# Designing a nanobody against PilT

The target is the twitching motility protein PilT from Parazoarcus communis, possibly just one domain of it.

Target sequence: MNSMTTVCVDTNIWVYALTRPTSGDPSRHERAQQAIQATESVLITPQIINELGFVLRRKQGWQDAELRPFIEQLQSDCRLHIPSAQWHLLALDLRNAHRLAYWDSLIVAAAIEAGCDTLLSEDMHDGHTLPGIRILNPLV

Starting nanobody: QVQLQESGGGLVQPGGSLRLSCAASGSASTFLVLGWYRQPPGKQREWVATIFLNGTLDYADSVKGRFAISRDNAKNTVYLQMNDLKPEDTAVYYCNAWLIFDLSWGQGTQVTVSS

The site is largely helical, including the target's Leu18, Gln33, Phe70 and Asp77, with loops around Arg20 and Thr39. Numbering runs sequentially along each chain, not by an antibody scheme.

Nothing here is measured: all structures and rankings are computer predictions. Each variant carries substitutions in the nanobody and is compared with the parent, the best design so far. The first parent has no reliable placement on the target.

## Positions across the CDR loops

What happens with Leu32→Glu in CDR1? The variant ranks lower. It trades a hydrophobic side chain for a charged one, but neither design is placed reliably, so no contact explains the drop.

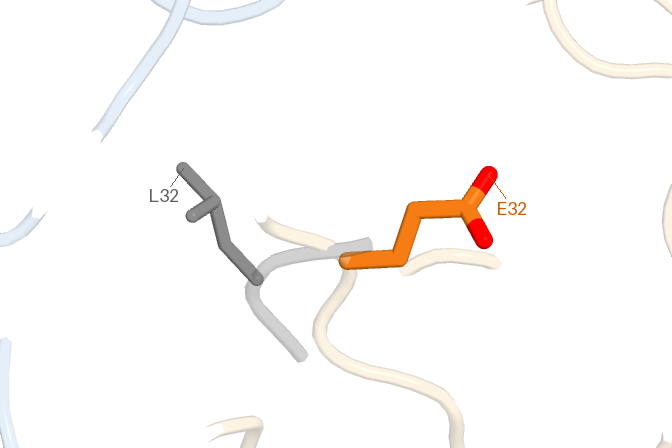
Leu32→Glu, with the old binder laid onto the new pose and no target residue near enough to draw; close-ups show old side chains in gray, new ones in orange and target residues in blue. These views use one predicted model apiece and draw its polar contacts as dashes; the text follows the consensus of the predictions, so the two can differ.

How does Asn54→Met in CDR2 fare? It ranks lower than the parent. Methionine gives up asparagine's hydrogen-bonding amide, though with both placements uncertain, the cause is unknown.

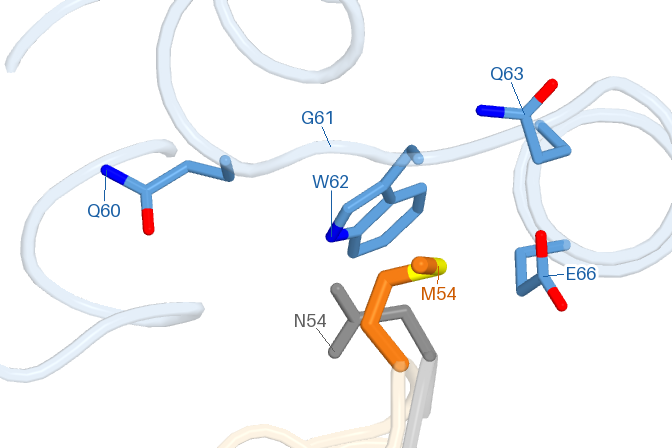
Asn54→Met, with the target's Gln60, Trp62 and Glu66.

What does Trp98→Phe do in CDR3? The ranking is about the same. The model now places the smaller ring against the target's Ala17, Gln33 and Gln37, but that brings no clear advantage, and the parent stays.

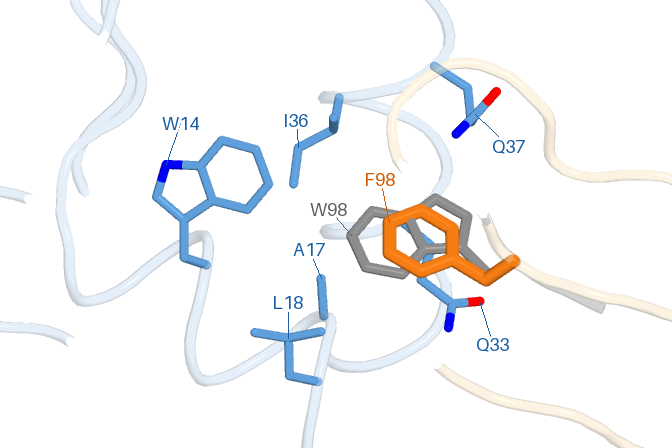
Trp98→Phe, with the target's Ala17, Gln33 and Gln37.

And Thr30→Tyr in CDR1? This variant also ranks roughly level with the parent. Even with the larger side chain, the nanobody's position remains unresolved.

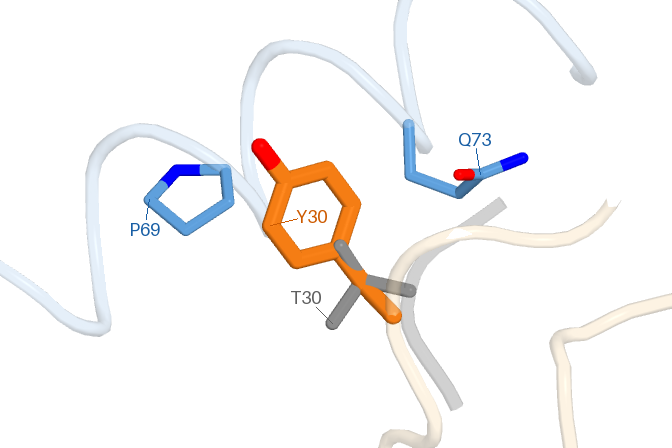
Thr30→Tyr, with the target's Pro69 and Gln73.

What comes of Asn54→Asp + Ile100→Tyr, in CDR2 and CDR3? Together they rank lower. There are no dependable contacts to compare, and the effects of the new charge and the new ring cannot be separated.

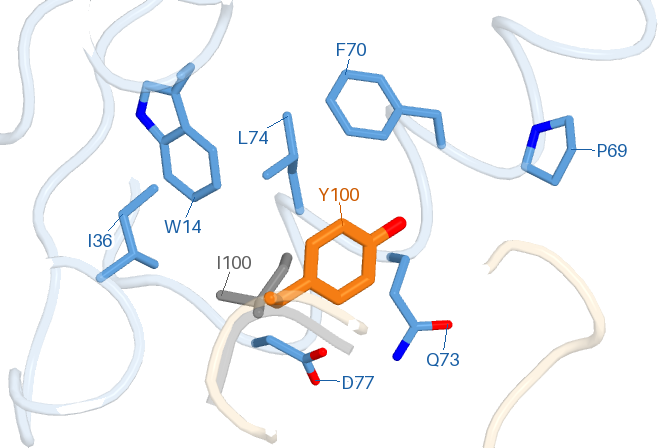
Ile100→Tyr, with target residues including Trp14, Phe70 and Leu74.

## CDR3 position 101

Does Phe101→Arg make a difference? It ranks higher and becomes the parent. Where phenylalanine had no trustworthy contacts, arginine hydrogen-bonds to the target's backbone at Ile36, Thr39 and Glu40, and rests against Val42 and Asp77. Here a helix gives way to a loop, and such places often expose backbone carbonyls. A long side chain tipped with hydrogen-bond donors probably suits them.

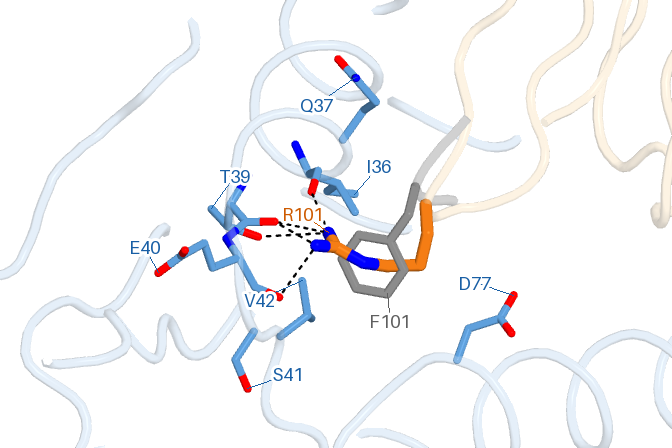
Phe101→Arg, with the target's Ile36, Thr39, Glu40, Val42 and Asp77.

What about Arg101→Tyr? The variant ranks lower. Tyrosine still lies against the target's Val42 and Asp77 and hydrogen-bonds to their backbone, but arginine's bonds to Ile36, Thr39 and Glu40 are gone. Reaching that loop, or carrying a positive charge, seems to matter more than hydrogen bonding as such.

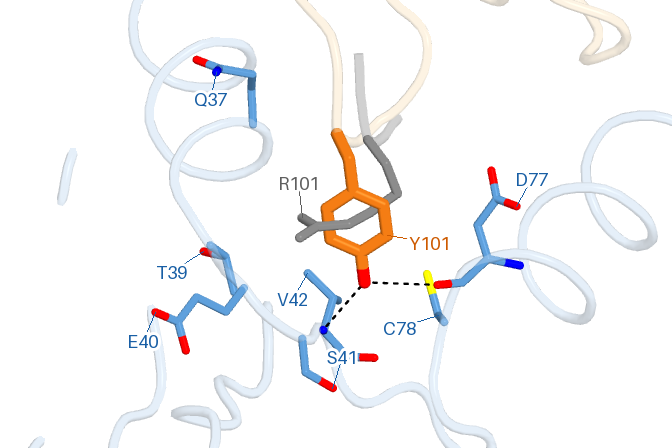
Arg101→Tyr, with the target's Thr39, Glu40, Val42 and Asp77.

## The aromatic residues at 52 and 98

Where does Phe52→Tyr in CDR2 leave the design? It ranks higher, so Tyr52 is carried forward with Arg101. Phenylalanine sat against the target's Leu18, Thr19 and Arg20. Tyrosine keeps the contacts with Leu18 and Thr19 and hydrogen-bonds to the backbone of Arg20. The likely benefit is an added polar group on a ring that already fits.

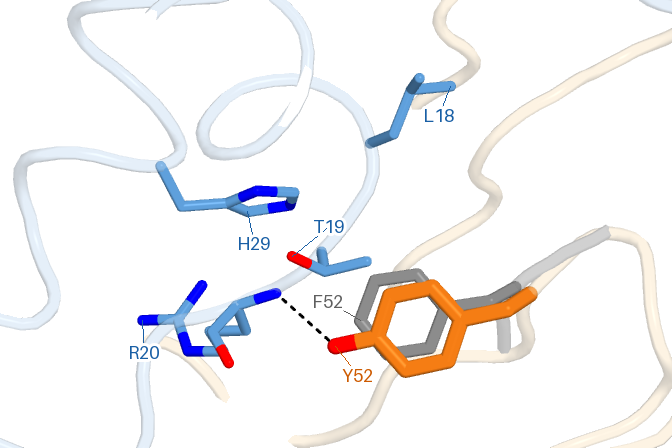
Phe52→Tyr, with the target's Leu18, Thr19, Arg20 and His29.

How does Trp98→Phe behave in this parent? Here it ranks lower. Tryptophan covers the target's Trp14, Ala17, Leu18, Gln33 and Ile36, whereas phenylalanine reaches only Gln33, Ile36 and Gln37.

Elsewhere, the binder's Tyr52 trades its hydrogen bond for packing against the target's Arg20 and His29, and the binder's Thr56 replaces Trp47 in touching Arg20. Either the reduced hydrophobic coverage or this rearrangement could account for the drop.

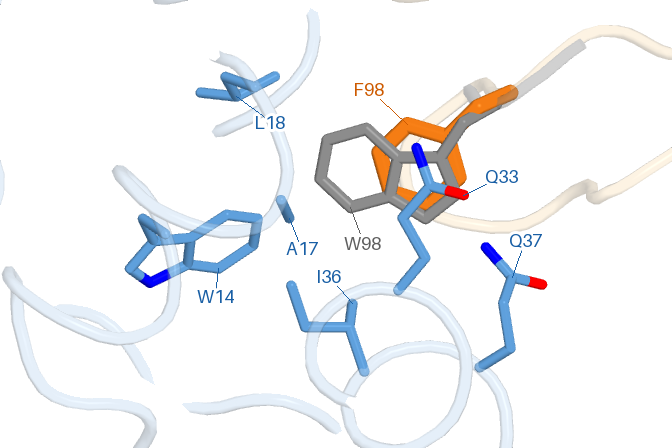
Trp98→Phe, with the target's Trp14, Ala17, Leu18, Gln33, Ile36 and Gln37.

## CDR3 from 101 to 103

What is the effect of Arg101→Phe + Asp102→Glu? The pair ranks far lower, and the model can no longer place the nanobody reliably. The binder's Asp102 only grazed the target's Gln37, while Arg101 supplied backbone hydrogen bonds that phenylalanine's ring cannot. Losing arginine is the likelier cause, although Glu102 is never tested alone.

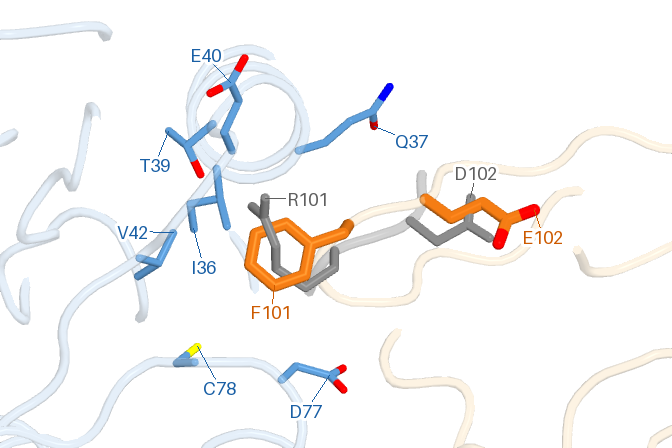
Arg101→Phe + Asp102→Glu, with the target's Ile36, Gln37, Thr39 and Glu40.

How does Arg101→Lys compare? It ranks about even with the parent, and arginine stays. Lysine keeps the hydrogen bond to the target's Thr39 backbone and the contact with Asp77, but not the bonds to Ile36 and Glu40. The binder's Leu32 also loses touch with the target's Gln73. This suggests that a long, positive donor reaching Thr39 supplies most of what the position needs.

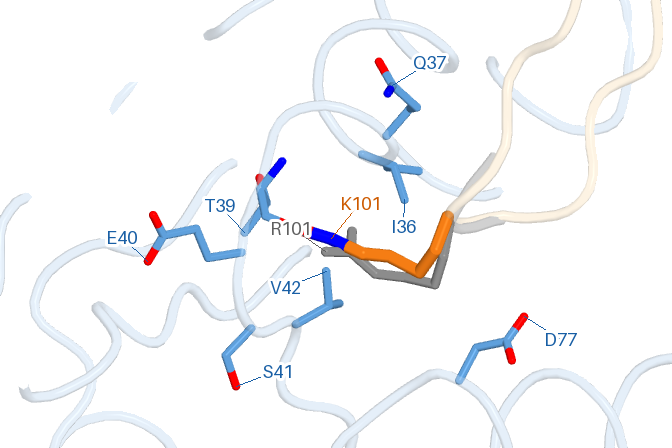
Arg101→Lys, with the target's Ile36, Thr39, Glu40 and Asp77.

What follows from Arg101→Val + Leu103→Glu? This variant ranks much lower, and its placement becomes uncertain. Valine's short side chain cannot make arginine's hydrogen bonds. Glutamate puts a charge where leucine lay along the target's Gln33, Gln34 and Gln37. Either substitution could be responsible, or both.

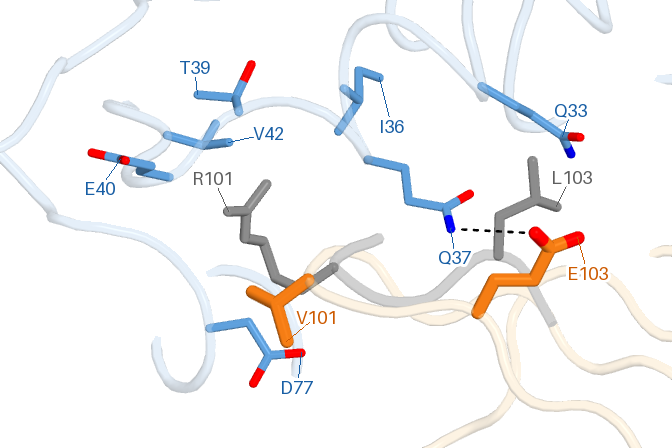
Arg101→Val + Leu103→Glu, with the target's Gln33, Gln37, Thr39 and Glu40.

What does Leu103→Tyr do by itself? It ranks far below the parent. Tyrosine touches the same target glutamines as leucine and adds a hydrogen bond to Gln34, while the binder's Tyr52 gains contact with the target's Arg20. These contacts do not explain the fall, a reminder that an extra hydrogen bond need not improve a design.

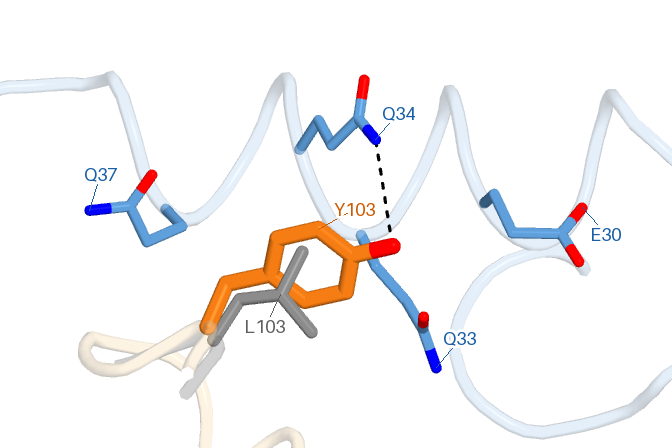
Leu103→Tyr, with the target's Glu30, Gln33, Gln34 and Gln37.

## Around the target's Gln33 and Arg20

What about the binder's Val33→Thr, in CDR1? The variant ranks higher and takes over as parent. Valine touched the target's Leu18 and His29, while threonine instead hydrogen-bonds to the target's Gln33. The two side chains are nearly the same shape, so the gain plausibly comes from offering a hydroxyl to a polar neighbor without adding bulk.

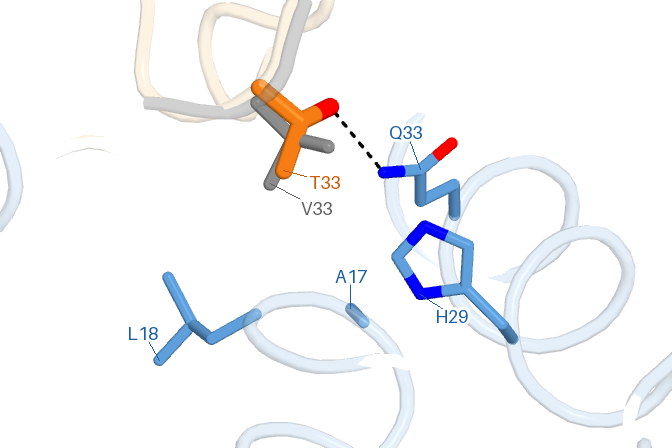
The binder's Val33→Thr, with the target's Ala17, Leu18, His29 and Gln33.

How does Asp58→Asn + Trp98→Phe, in CDR2 and CDR3, turn out? The combination ranks higher, and both substitutions are kept. Aspartate only brushed the target's Arg20, whereas asparagine packs against Arg20 and Gly24 and hydrogen-bonds to the Gly24 backbone. Its amide can donate a hydrogen bond, which a carboxylate cannot. Phe98 keeps tryptophan's contacts with the target's Ala17, Gln33 and Ile36 but gives up Trp14 and Leu18.

Other contacts shift too. The binder's Thr30 meets the target's Pro69, and the binder's Trp47 moves from Arg20 to Pro26. Tyr52 again exchanges its hydrogen bond to Arg20 for packing, and Leu103 leaves the target's Gln33.

Trp98→Phe alone ranked level or lower in earlier parents, which makes Asn58 a tempting explanation. But Asn58 is never tested alone, and the parent now carries Thr33, so neither substitution can take the credit.

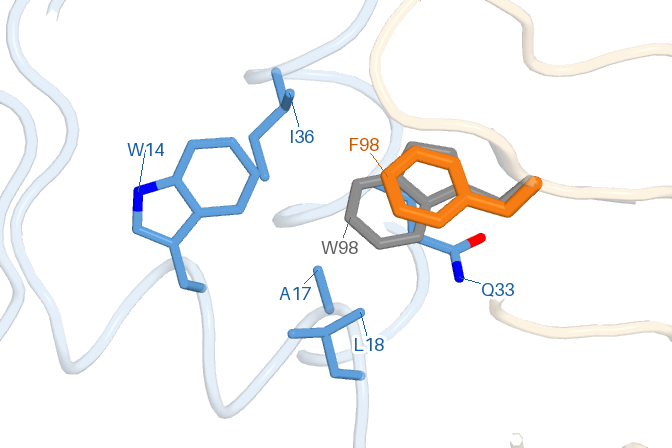
Trp98→Phe, with the target's Trp14, Ala17, Leu18, Gln33 and Ile36.

## What the target wants from a binder

The best design carries Val33→Thr + Phe52→Tyr + Asp58→Asn + Trp98→Phe + Phe101→Arg. It ranks far higher than the start, and its interface is predicted with confidence.

Final nanobody: QVQLQESGGGLVQPGGSLRLSCAASGSASTFLTLGWYRQPPGKQREWVATIYLNGTLNYADSVKGRFAISRDNAKNTVYLQMNDLKPEDTAVYYCNAFLIRDLSWGQGTQVTVSS

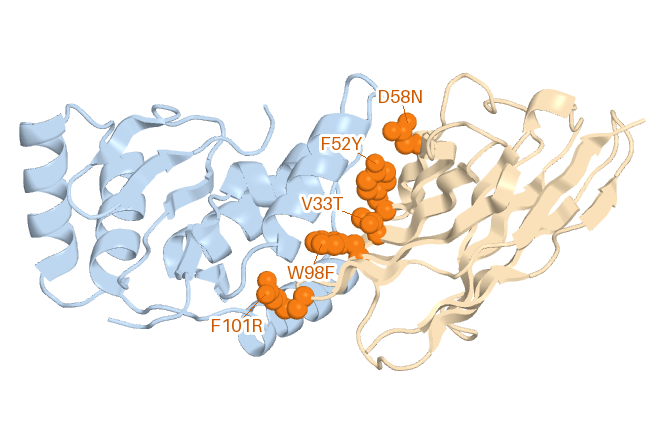
The final complex, with the target in pale blue, the binder in pale orange and the side chains that differ from the start as orange spheres.

The predictions favor a long, positive hydrogen-bond donor at binder position 101, arginine or lysine, reaching the target's backbone around Thr39. They also favor a small hydroxyl side chain at 33, facing the target's Gln33, and tyrosine at 52, beside the target's Leu18, Thr19 and Arg20. Tyrosine's hydrogen bond is absent from the final model, so its value may also lie in packing. Asn58, by the target's Gly24, and Phe98, against its Ala17 and Ile36, are favored only as a pair.

Hydrophobic contacts support these positions in the final model. The binder's Leu32 meets the target's Leu18 and Phe70, and Ile100 meets Trp14, Phe70 and Leu74. The binder's Leu53 and Asn54 lie against the target's Trp62 and Glu66, with Asn54 hydrogen-bonding to the Gln60 backbone. From the framework, Tyr37 hydrogen-bonds to the target's Glu30.

The predictions argue against aromatic residues at binder position 101 and tyrosine in place of Leu103. More tentatively, since those variants lack a reliable placement, they disfavor glutamate at 32 and methionine at 54.